Nanobody substitutions against a four-helix bundle protein

Arginine and lysine are awkward to bury: their charged tips need polar partners, while their long stems suit nonpolar neighbours. This site mixes both with leucines and a phenylalanine, so a binder must cover a greasy surface without stranding the charges around it. The target is a four-helix bundle protein from Gemmatimonadota, possibly a single domain of it, and the binder is a 120-residue nanobody.

Target sequence: MADFKKLRVWKKAHALALNADRVAASIRNAAHKPLRSQLNRAAMSIPTNIVEGRGKRTDRDFARYLGYALGSACELEYHIIVAHDVGAIPEPDFDALMRQVVDIKRMLHGLIDRLSEQ

Starting nanobody: QVQLQESGGGLVQAGGSLRLSCAASGSTSSINSMGWYRQAPGKEREQVAGIYATGITYYADSVKGRFTISRDNDTVYLQMNSLKPEDTAVYYCAASPDEFAVDEEEYDYWGQGTQVTVSS

Structure prediction before any mutation:
């Protein structure tokens, strides 16, 4: 039986979503409220798509949902950059979130490539 | 702990075949991905083939069509056909609890390696 909890990429995406939620909660400036919301949405979408994809019956469908997760990771990366450039998050949080999202993108690319070669 | 033991290496002429085996022992019920890596002298170690939890396989471009990975419980095999001198390397068995361990750093357990030498 497929179990998303046995995927290291899911474990890392879950940890990223929790860290992004903590960082987003520290954004108090009302002018940045939309950015806070977009950070949380994009971050949660990554593990959600991994979980949904793991439940699919075919490896092709799994790869498709991993592609959605990768798209969400790219979107989150952009939001992290914006949050840093407008001064909404401090440098340590930017560095940590950026390392996490880049690592997850690499893992998603590798997994998608393996699934696509079938 | 998981222990991996490779066998089946040796000297073979170009065009020949070898079959590598890797037996896992210890806490093997947690193994979900297995694979073969190789390292030629002076080069970085590279993944040759992988086999994942669902039976999905991976092959490096340099070995596609010539090498076949298969798994029977806790033993993984690498059938190597049409061998070339550039296939000369130490071949390592690797294993991971991750269902899709893609990158080298995701493999937690490693064998000691078996030498494959392909002569012209």
């Amino acid at each position: 039986m497929a179990d998303f909890k046995k995927l290291r990429v899911w474990k890392k995406a879950h940890a990223l979503a929790l860290n992004a939620d903590r960082v987003a909660a520290s954004i108090r400036n009302a002018a940045h409220k939309p950015l806070r919301s977009q950070l949380n949405r994009a971050a949660m979408s990554i593990p959600t798509n991994i979980v949904e994809g793991r439940g699919k019956r075919t490896d092709r469908d799994f790869a498709r949902y991993l592609g959605y997760a990768l798209g969400s990771a790219c979107e989150l990366e952009y939001h992290i950059i914006v949050a840093h450039d407008v001064g909404a998050i401090p440098e340590p949080d930017f560095d940590a979130l950026m390392r996490q999202v880049v690592d997850i993108k690499r893992m998603l690319h590798g997994l998608i490539d393996r699934l696509s070669e079938q | 702990q998981v222990q991996l033991q490779e066998s089946g290496g040796g000297l073979v002429q170009a065009g020949g075949s070898l079959r590598l085996s890797c037996a896992a022992s210890g806490s093997t019920s947690s193994i979900n991905s297995m694979g073969w890596y190789r390292q030629a002298p002076g080069k970085e170690r590279e993944q040759v083939a992988g086999i994942y939890a669902t039976g999905i396989t991976y092959y490096a471009d340099s070995v596609k069509g010539r090498f076949t990975i298969s798994r029977d419980n806790d033993t993984v095999y690498l059938q190597m056909n049409s061998l070339k001198p550039e296939d000369t390397a130490v071949y390592y068995c690797a294993a991971s609890p991750d269902e899709f361990a893609v990158d080298e750093e995701e493999y937690d357990y490693w064998g000691q390696g078996t030498q494959v030498t392909v002569s012209s």

Every structure and effect here comes from prediction, and no binding has been measured. Numbering is sequential along each chain and follows no antibody scheme. Each variant is built on and compared with the incumbent, the best design so far.

At the start, the nanobody's CDR2 and framework Q47 gather around target R114. CDR3 lays F100 and V102 on the nonpolar patch and offers acidic side chains to target R8, R54 and R106.

1. Y52->N with Y59->D, both in CDR2, is predicted to destabilize the complex. Y52 packs against target R114 and hydrogen-bonds to it, whereas Y59 only grazes target E117. The variant has no reliable pose. A shorter side chain at 52 or an acid near E117 could each be costly, and their effects cannot be separated.

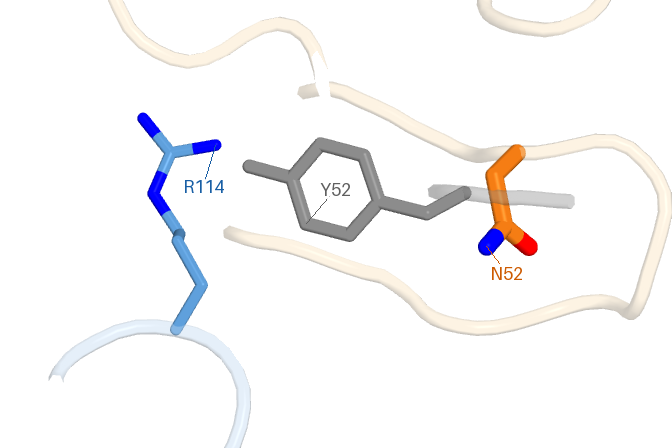
Y52->N beside target R114, with the old side chain gray, the new one orange and target residues blue. Only one of the repeated predictions is pictured each time, with dashes for its possible hydrogen bonds; a bond that most other predictions lack is treated as absent in the text.

2. Y58->H in CDR2 leaves predicted stability about unchanged. The tyrosine rests against target R114. Histidine keeps a flat ring that might do likewise, but its placement is uncertain. The starting design remains the incumbent.

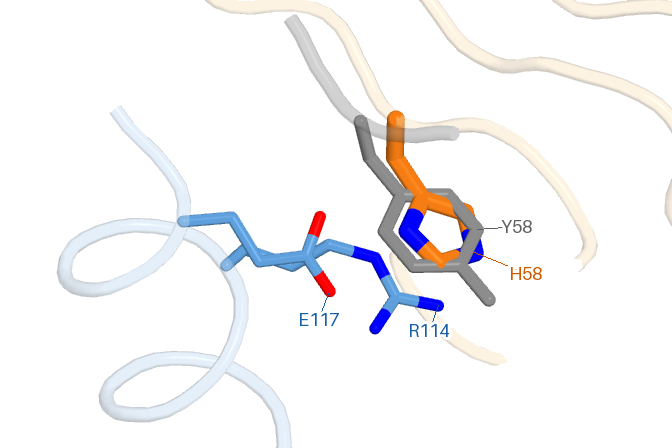
Y58->H with target R114 and E117.

3. E99->Y in CDR3 is predicted to destabilize the complex. E99 forms a salt bridge with target R54, and meets target K6 through packing and a backbone-to-backbone hydrogen bond. The variant cannot be placed with confidence, but tyrosine lacks the charge for that bridge, a plausible cause.

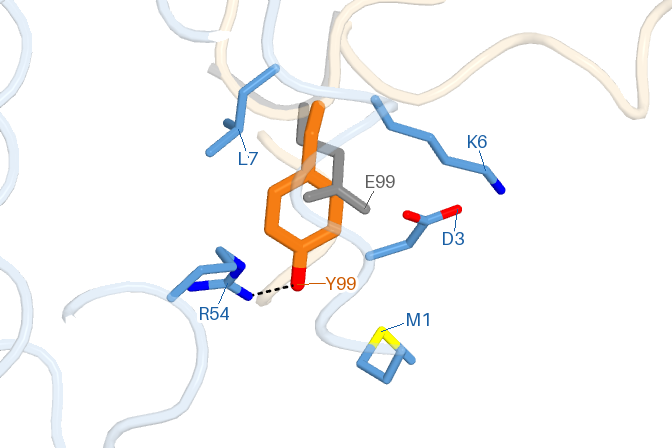
E99->Y with target K6, L7 and R54.

4. Combining Y52->R and Y59->F lowers predicted stability. The tyrosine that holds target R114 gives way to a like charge, while position 59, at the fringe near target E117, loses only a hydroxyl. Repulsion is a reasonable guess, though the pose is unresolved and neither substitution is isolated.

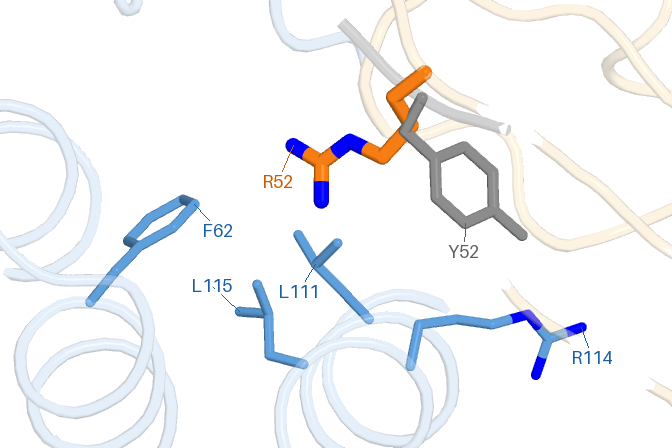
Y52->R, laid onto the earlier design's pose, with target F62, L111, R114 and L115.

5. Y58->K together with D103->G in CDR3 is predicted to destabilize the complex. The pair replaces the ring lying on target R114 with a positive charge and removes the acid paired with target R106. No dependable pose emerges, and either change could be responsible.

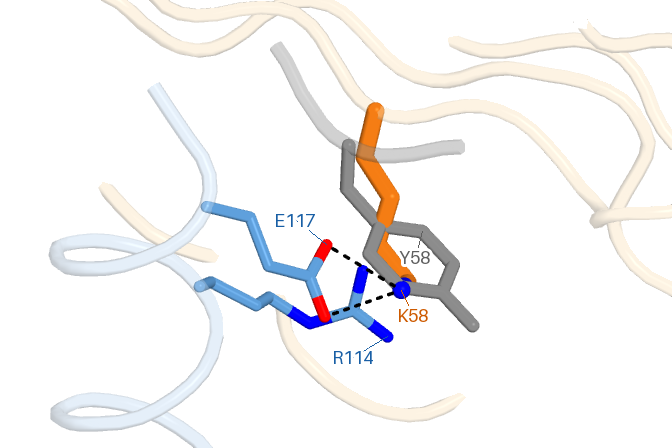
Y58->K with target R114 and E117.

6. P97->E in CDR3 is predicted to stabilize the complex, and this variant becomes the incumbent. Proline only brushes target K6; glutamate brushes both K6 and target R8, while binder E106 stops packing on R8. These contacts do not explain the gain. Extra negative charge near a basic surface, or a freer backbone, may help.

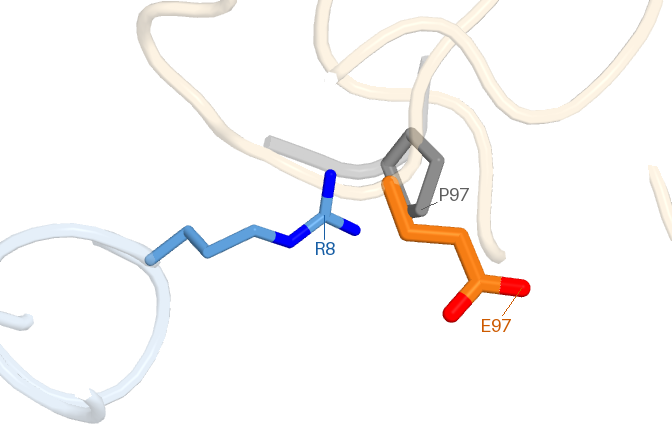
P97->E beside target R8.

7. Y58->D brings a large predicted destabilization. The ring that packs on target R114 is gone, and the pose becomes uncertain. An acid might seem a natural partner for arginine, but aspartate is short, offers little surface and may sit too close to target E117.

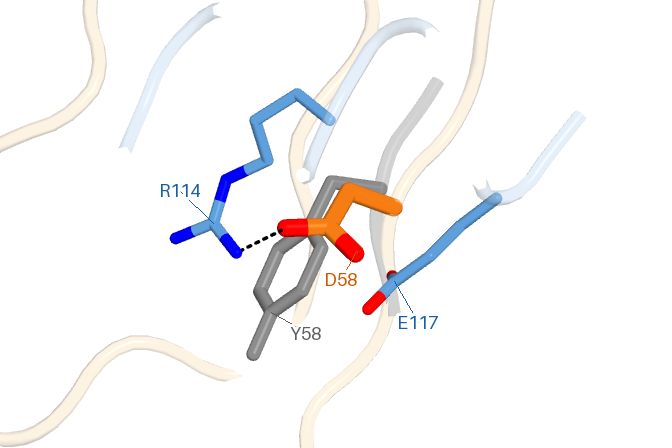
Y58->D with target R114 and E117.

8. E105->L in CDR3 is predicted to destabilize the complex. The glutamate bridges to target R106, although it also lies near the like charge of target D103. Leucine finds no lasting contact, and binder I56 loses its packing on target D59. The salt bridge apparently outweighs the repulsion in this design.

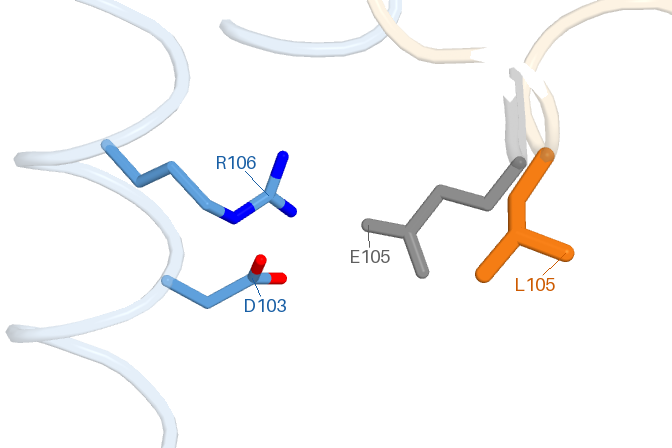
E105->L with target D103 and R106.

9. With Y52->F, predicted stability stays about level, and the variant is not kept. The hydrogen bond to target R114 goes with the hydroxyl, but the ring now packs on target L111 and L115 as well as R114. Binder F100 gains target R54 and binder E106 regains target R8, while E99 loses its hold on target K6. Gains and losses seem to cancel.

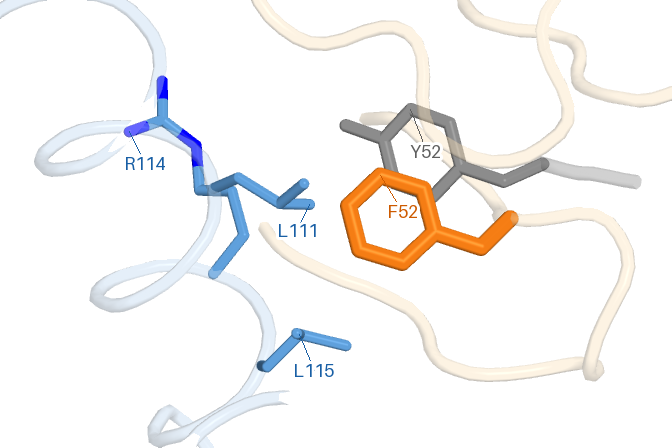
Y52->F with target L111, R114 and L115.

10. E99->Q is predicted to destabilize the complex. Glutamine retains the packing and backbone hydrogen bond with target K6, but the salt bridge to target R54 becomes an ordinary hydrogen bond. Since the two side chains are nearly the same shape, the charge itself probably matters.

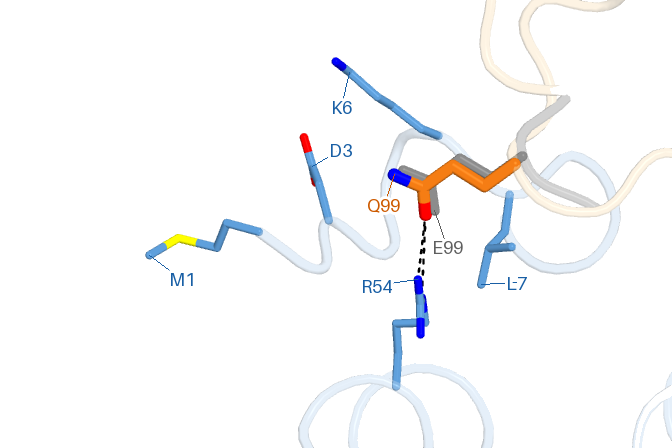
E99->Q with target K6, L7 and R54.

11. D103->W raises predicted stability and is carried forward. The salt bridge to target R106 is exchanged for a hydrogen bond to its backbone and packing on R106 and target G110. Binder I56 no longer packs on target D59, and binder E105 is no longer close to target D103. The benefit could come from the new packing or simply from removing the aspartate.

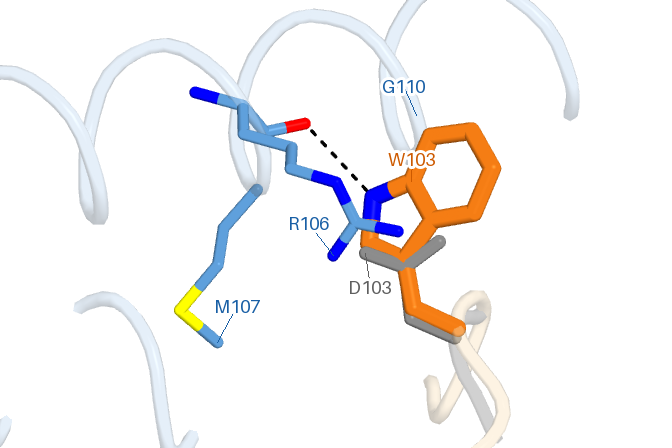
D103->W with target R106, M107 and G110.

12. Y58->H with W103->G is predicted to stabilize the complex, and both substitutions enter the incumbent. Histidine keeps the packing on target R114 and adds a hydrogen bond to it, while glycine gives up the tryptophan's contacts and scarcely reaches target R106. CDR3 also resettles. Binder A101 gains a backbone hydrogen bond to R114, V102 stops packing on it, and F100 trades target L115 for L7 and F62. This comparison alone cannot divide the credit.

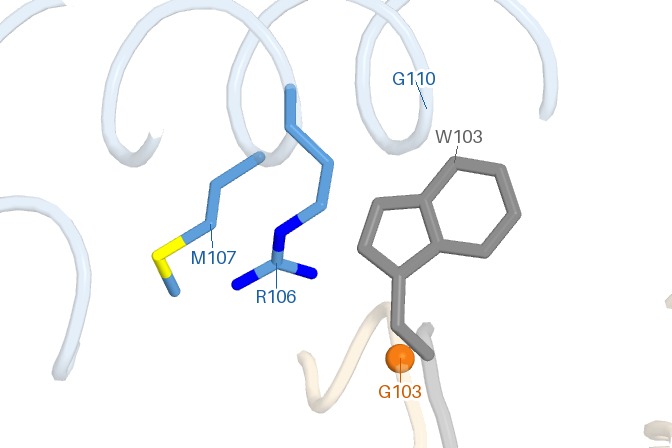
W103->G with target R106, M107 and G110.

13. G103->W makes no appreciable difference to predicted stability, so glycine stays. Tryptophan recovers its contacts with target R106 and G110, and binder H58 gains a hydrogen bond to target E117. However, binder A101 loses its bond to target R114, and V102 shifts from target M107 and L111 to R114. As the two residues at 103 fare alike, the previous gain probably owes more to H58, although histidine was neutral in the starting design.

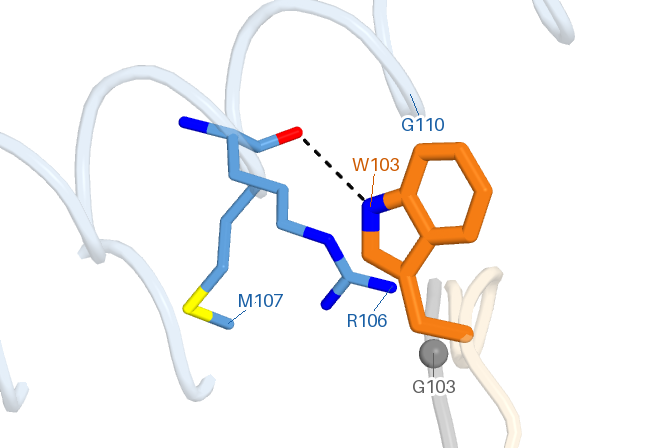
G103->W with target R106, M107 and G110.

14. Y52->F, made on the present incumbent, is predicted to destabilize the complex strongly. The ring again packs on target L111, R114 and L115 and gives up its hydrogen bond to R114. This time the backbone bonds from binder A101 and V102 to R114 disappear too, as does V102's packing on target M107, despite added packing by binder I56 and F100. The hydroxyl may now support a wider network around the arginine, which would explain why the same substitution was harmless in variant 9.

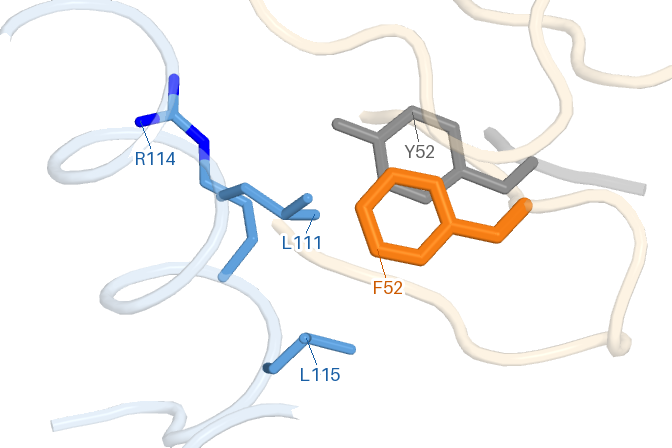
Y52->F with target L111, R114 and L115.

15. F100->A in CDR3 is about neutral for predicted stability and is not adopted. Phenylalanine covers target L7, F62 and L111. Alanine reaches only L111, and binder Y52 stops packing on target R114. The contacts do not explain why losing so much nonpolar surface costs so little.

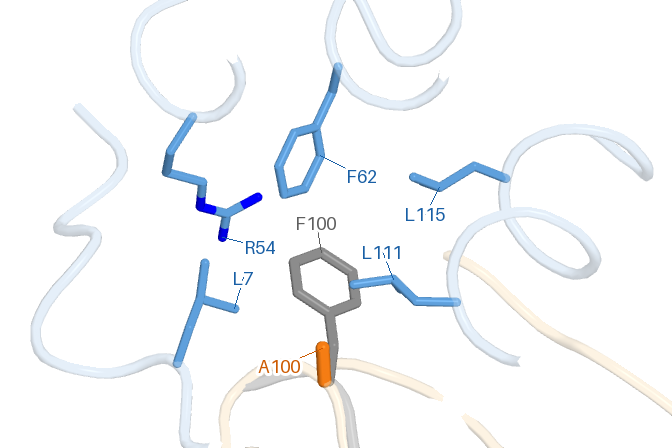
F100->A with target L7, F62, L111 and L115.

16. E99->Y on this incumbent is predicted to destabilize the complex sharply. Tyrosine preserves the backbone hydrogen bond to target K6 and the packing on K6 and target L7, but the salt bridge to target R54 is lost. As in variants 3 and 10, the missing negative charge is the likeliest reason.

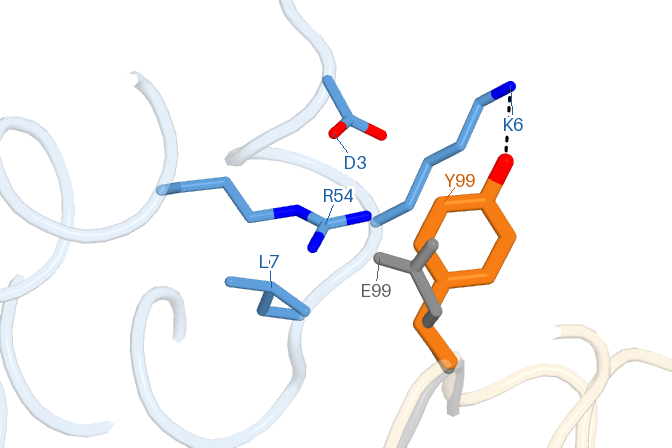
E99->Y with target K6, L7 and R54.

17. I56->T in CDR2, paired with G103->W, reduces predicted stability. Isoleucine lightly touches target D59, R114 and L115, whereas threonine hydrogen-bonds to D59 and packs on target Q118. The tryptophan and its surroundings behave as in variant 13, which was neutral, so suspicion falls on threonine. Its new contacts do not account for the loss.

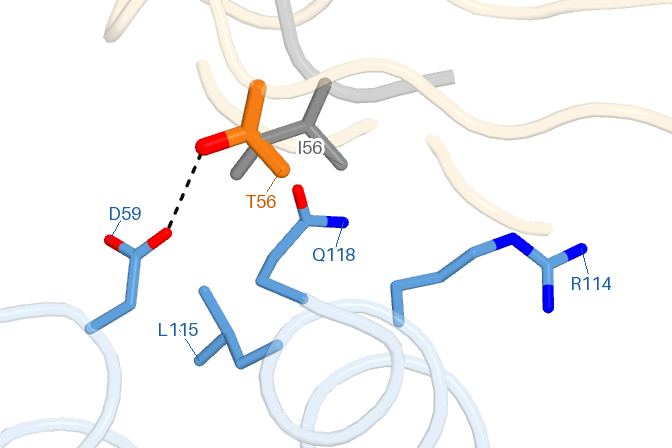
I56->T with target D59, R114, L115 and Q118.

18. D98->E with A101->V, both in CDR3, is predicted to destabilize the complex greatly. D98 packs on target R8 and hydrogen-bonds to its backbone, and the backbone of A101 bonds to target R114. Both replacements are larger and might crowd a closely fitted loop, but the pose is uncertain and neither is tested alone.

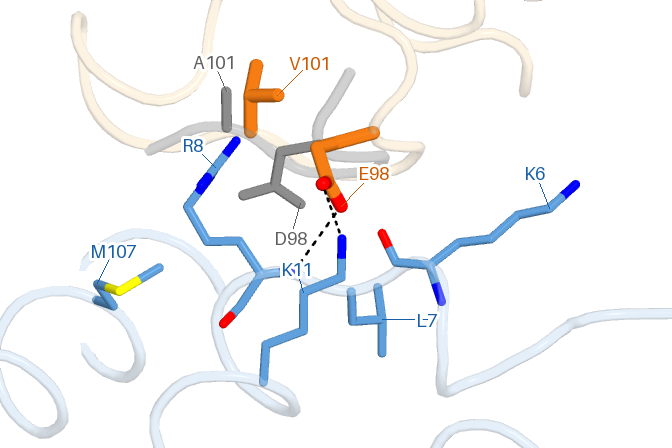
D98->E and A101->V with target K6, L7, R8, K11 and M107.

The best design overall is variant 12, which differs from the start by Y58->H, P97->E and D103->G. Its complex is predicted to be far more stable than the starting one, with moderate confidence in the interface.

Final nanobody: QVQLQESGGGLVQAGGSLRLSCAASGSTSSINSMGWYRQAPGKEREQVAGIYATGITHYADSVKGRFTISRDNDTVYLQMNSLKPEDTAVYYCAASEDEFAVGEEEYDYWGQGTQVTVSS

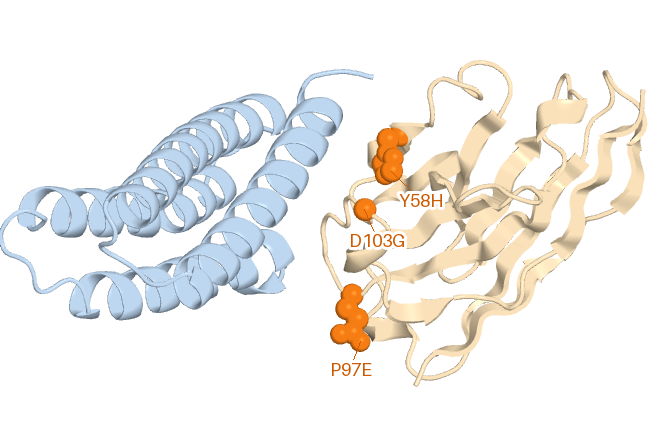
The whole final complex, with the target pale blue, the binder pale orange and side chains that differ from the start as orange spheres.

The predictions favor a binder that surrounds target R114 with uncharged hydrogen-bonding partners: Q47, the rings of Y52 and H58, and the backbone of A101 and V102. Keep the hydroxyl at 52 once that network is in place, and avoid aspartate at 58.

Elsewhere they favor acids facing the target's basic residues. The clearest case is E99 against R54, where neither an amide nor an aromatic ring suffices. Glutamate is also preferred to proline at 97 and, where tested, to leucine at 105. In the final model, binder D98 and D108 hold target R8, and binder E106 bridges to target K12 and R106.

Binder F100 and V102 cover the nonpolar patch of target L7, F62, M107 and L111, although alanine is tolerated at 100. Position 103 accepts glycine or tryptophan and does not appear to need its acid. The predictions argue against enlarging 98 and 101 together and, more tentatively, against threonine at 56.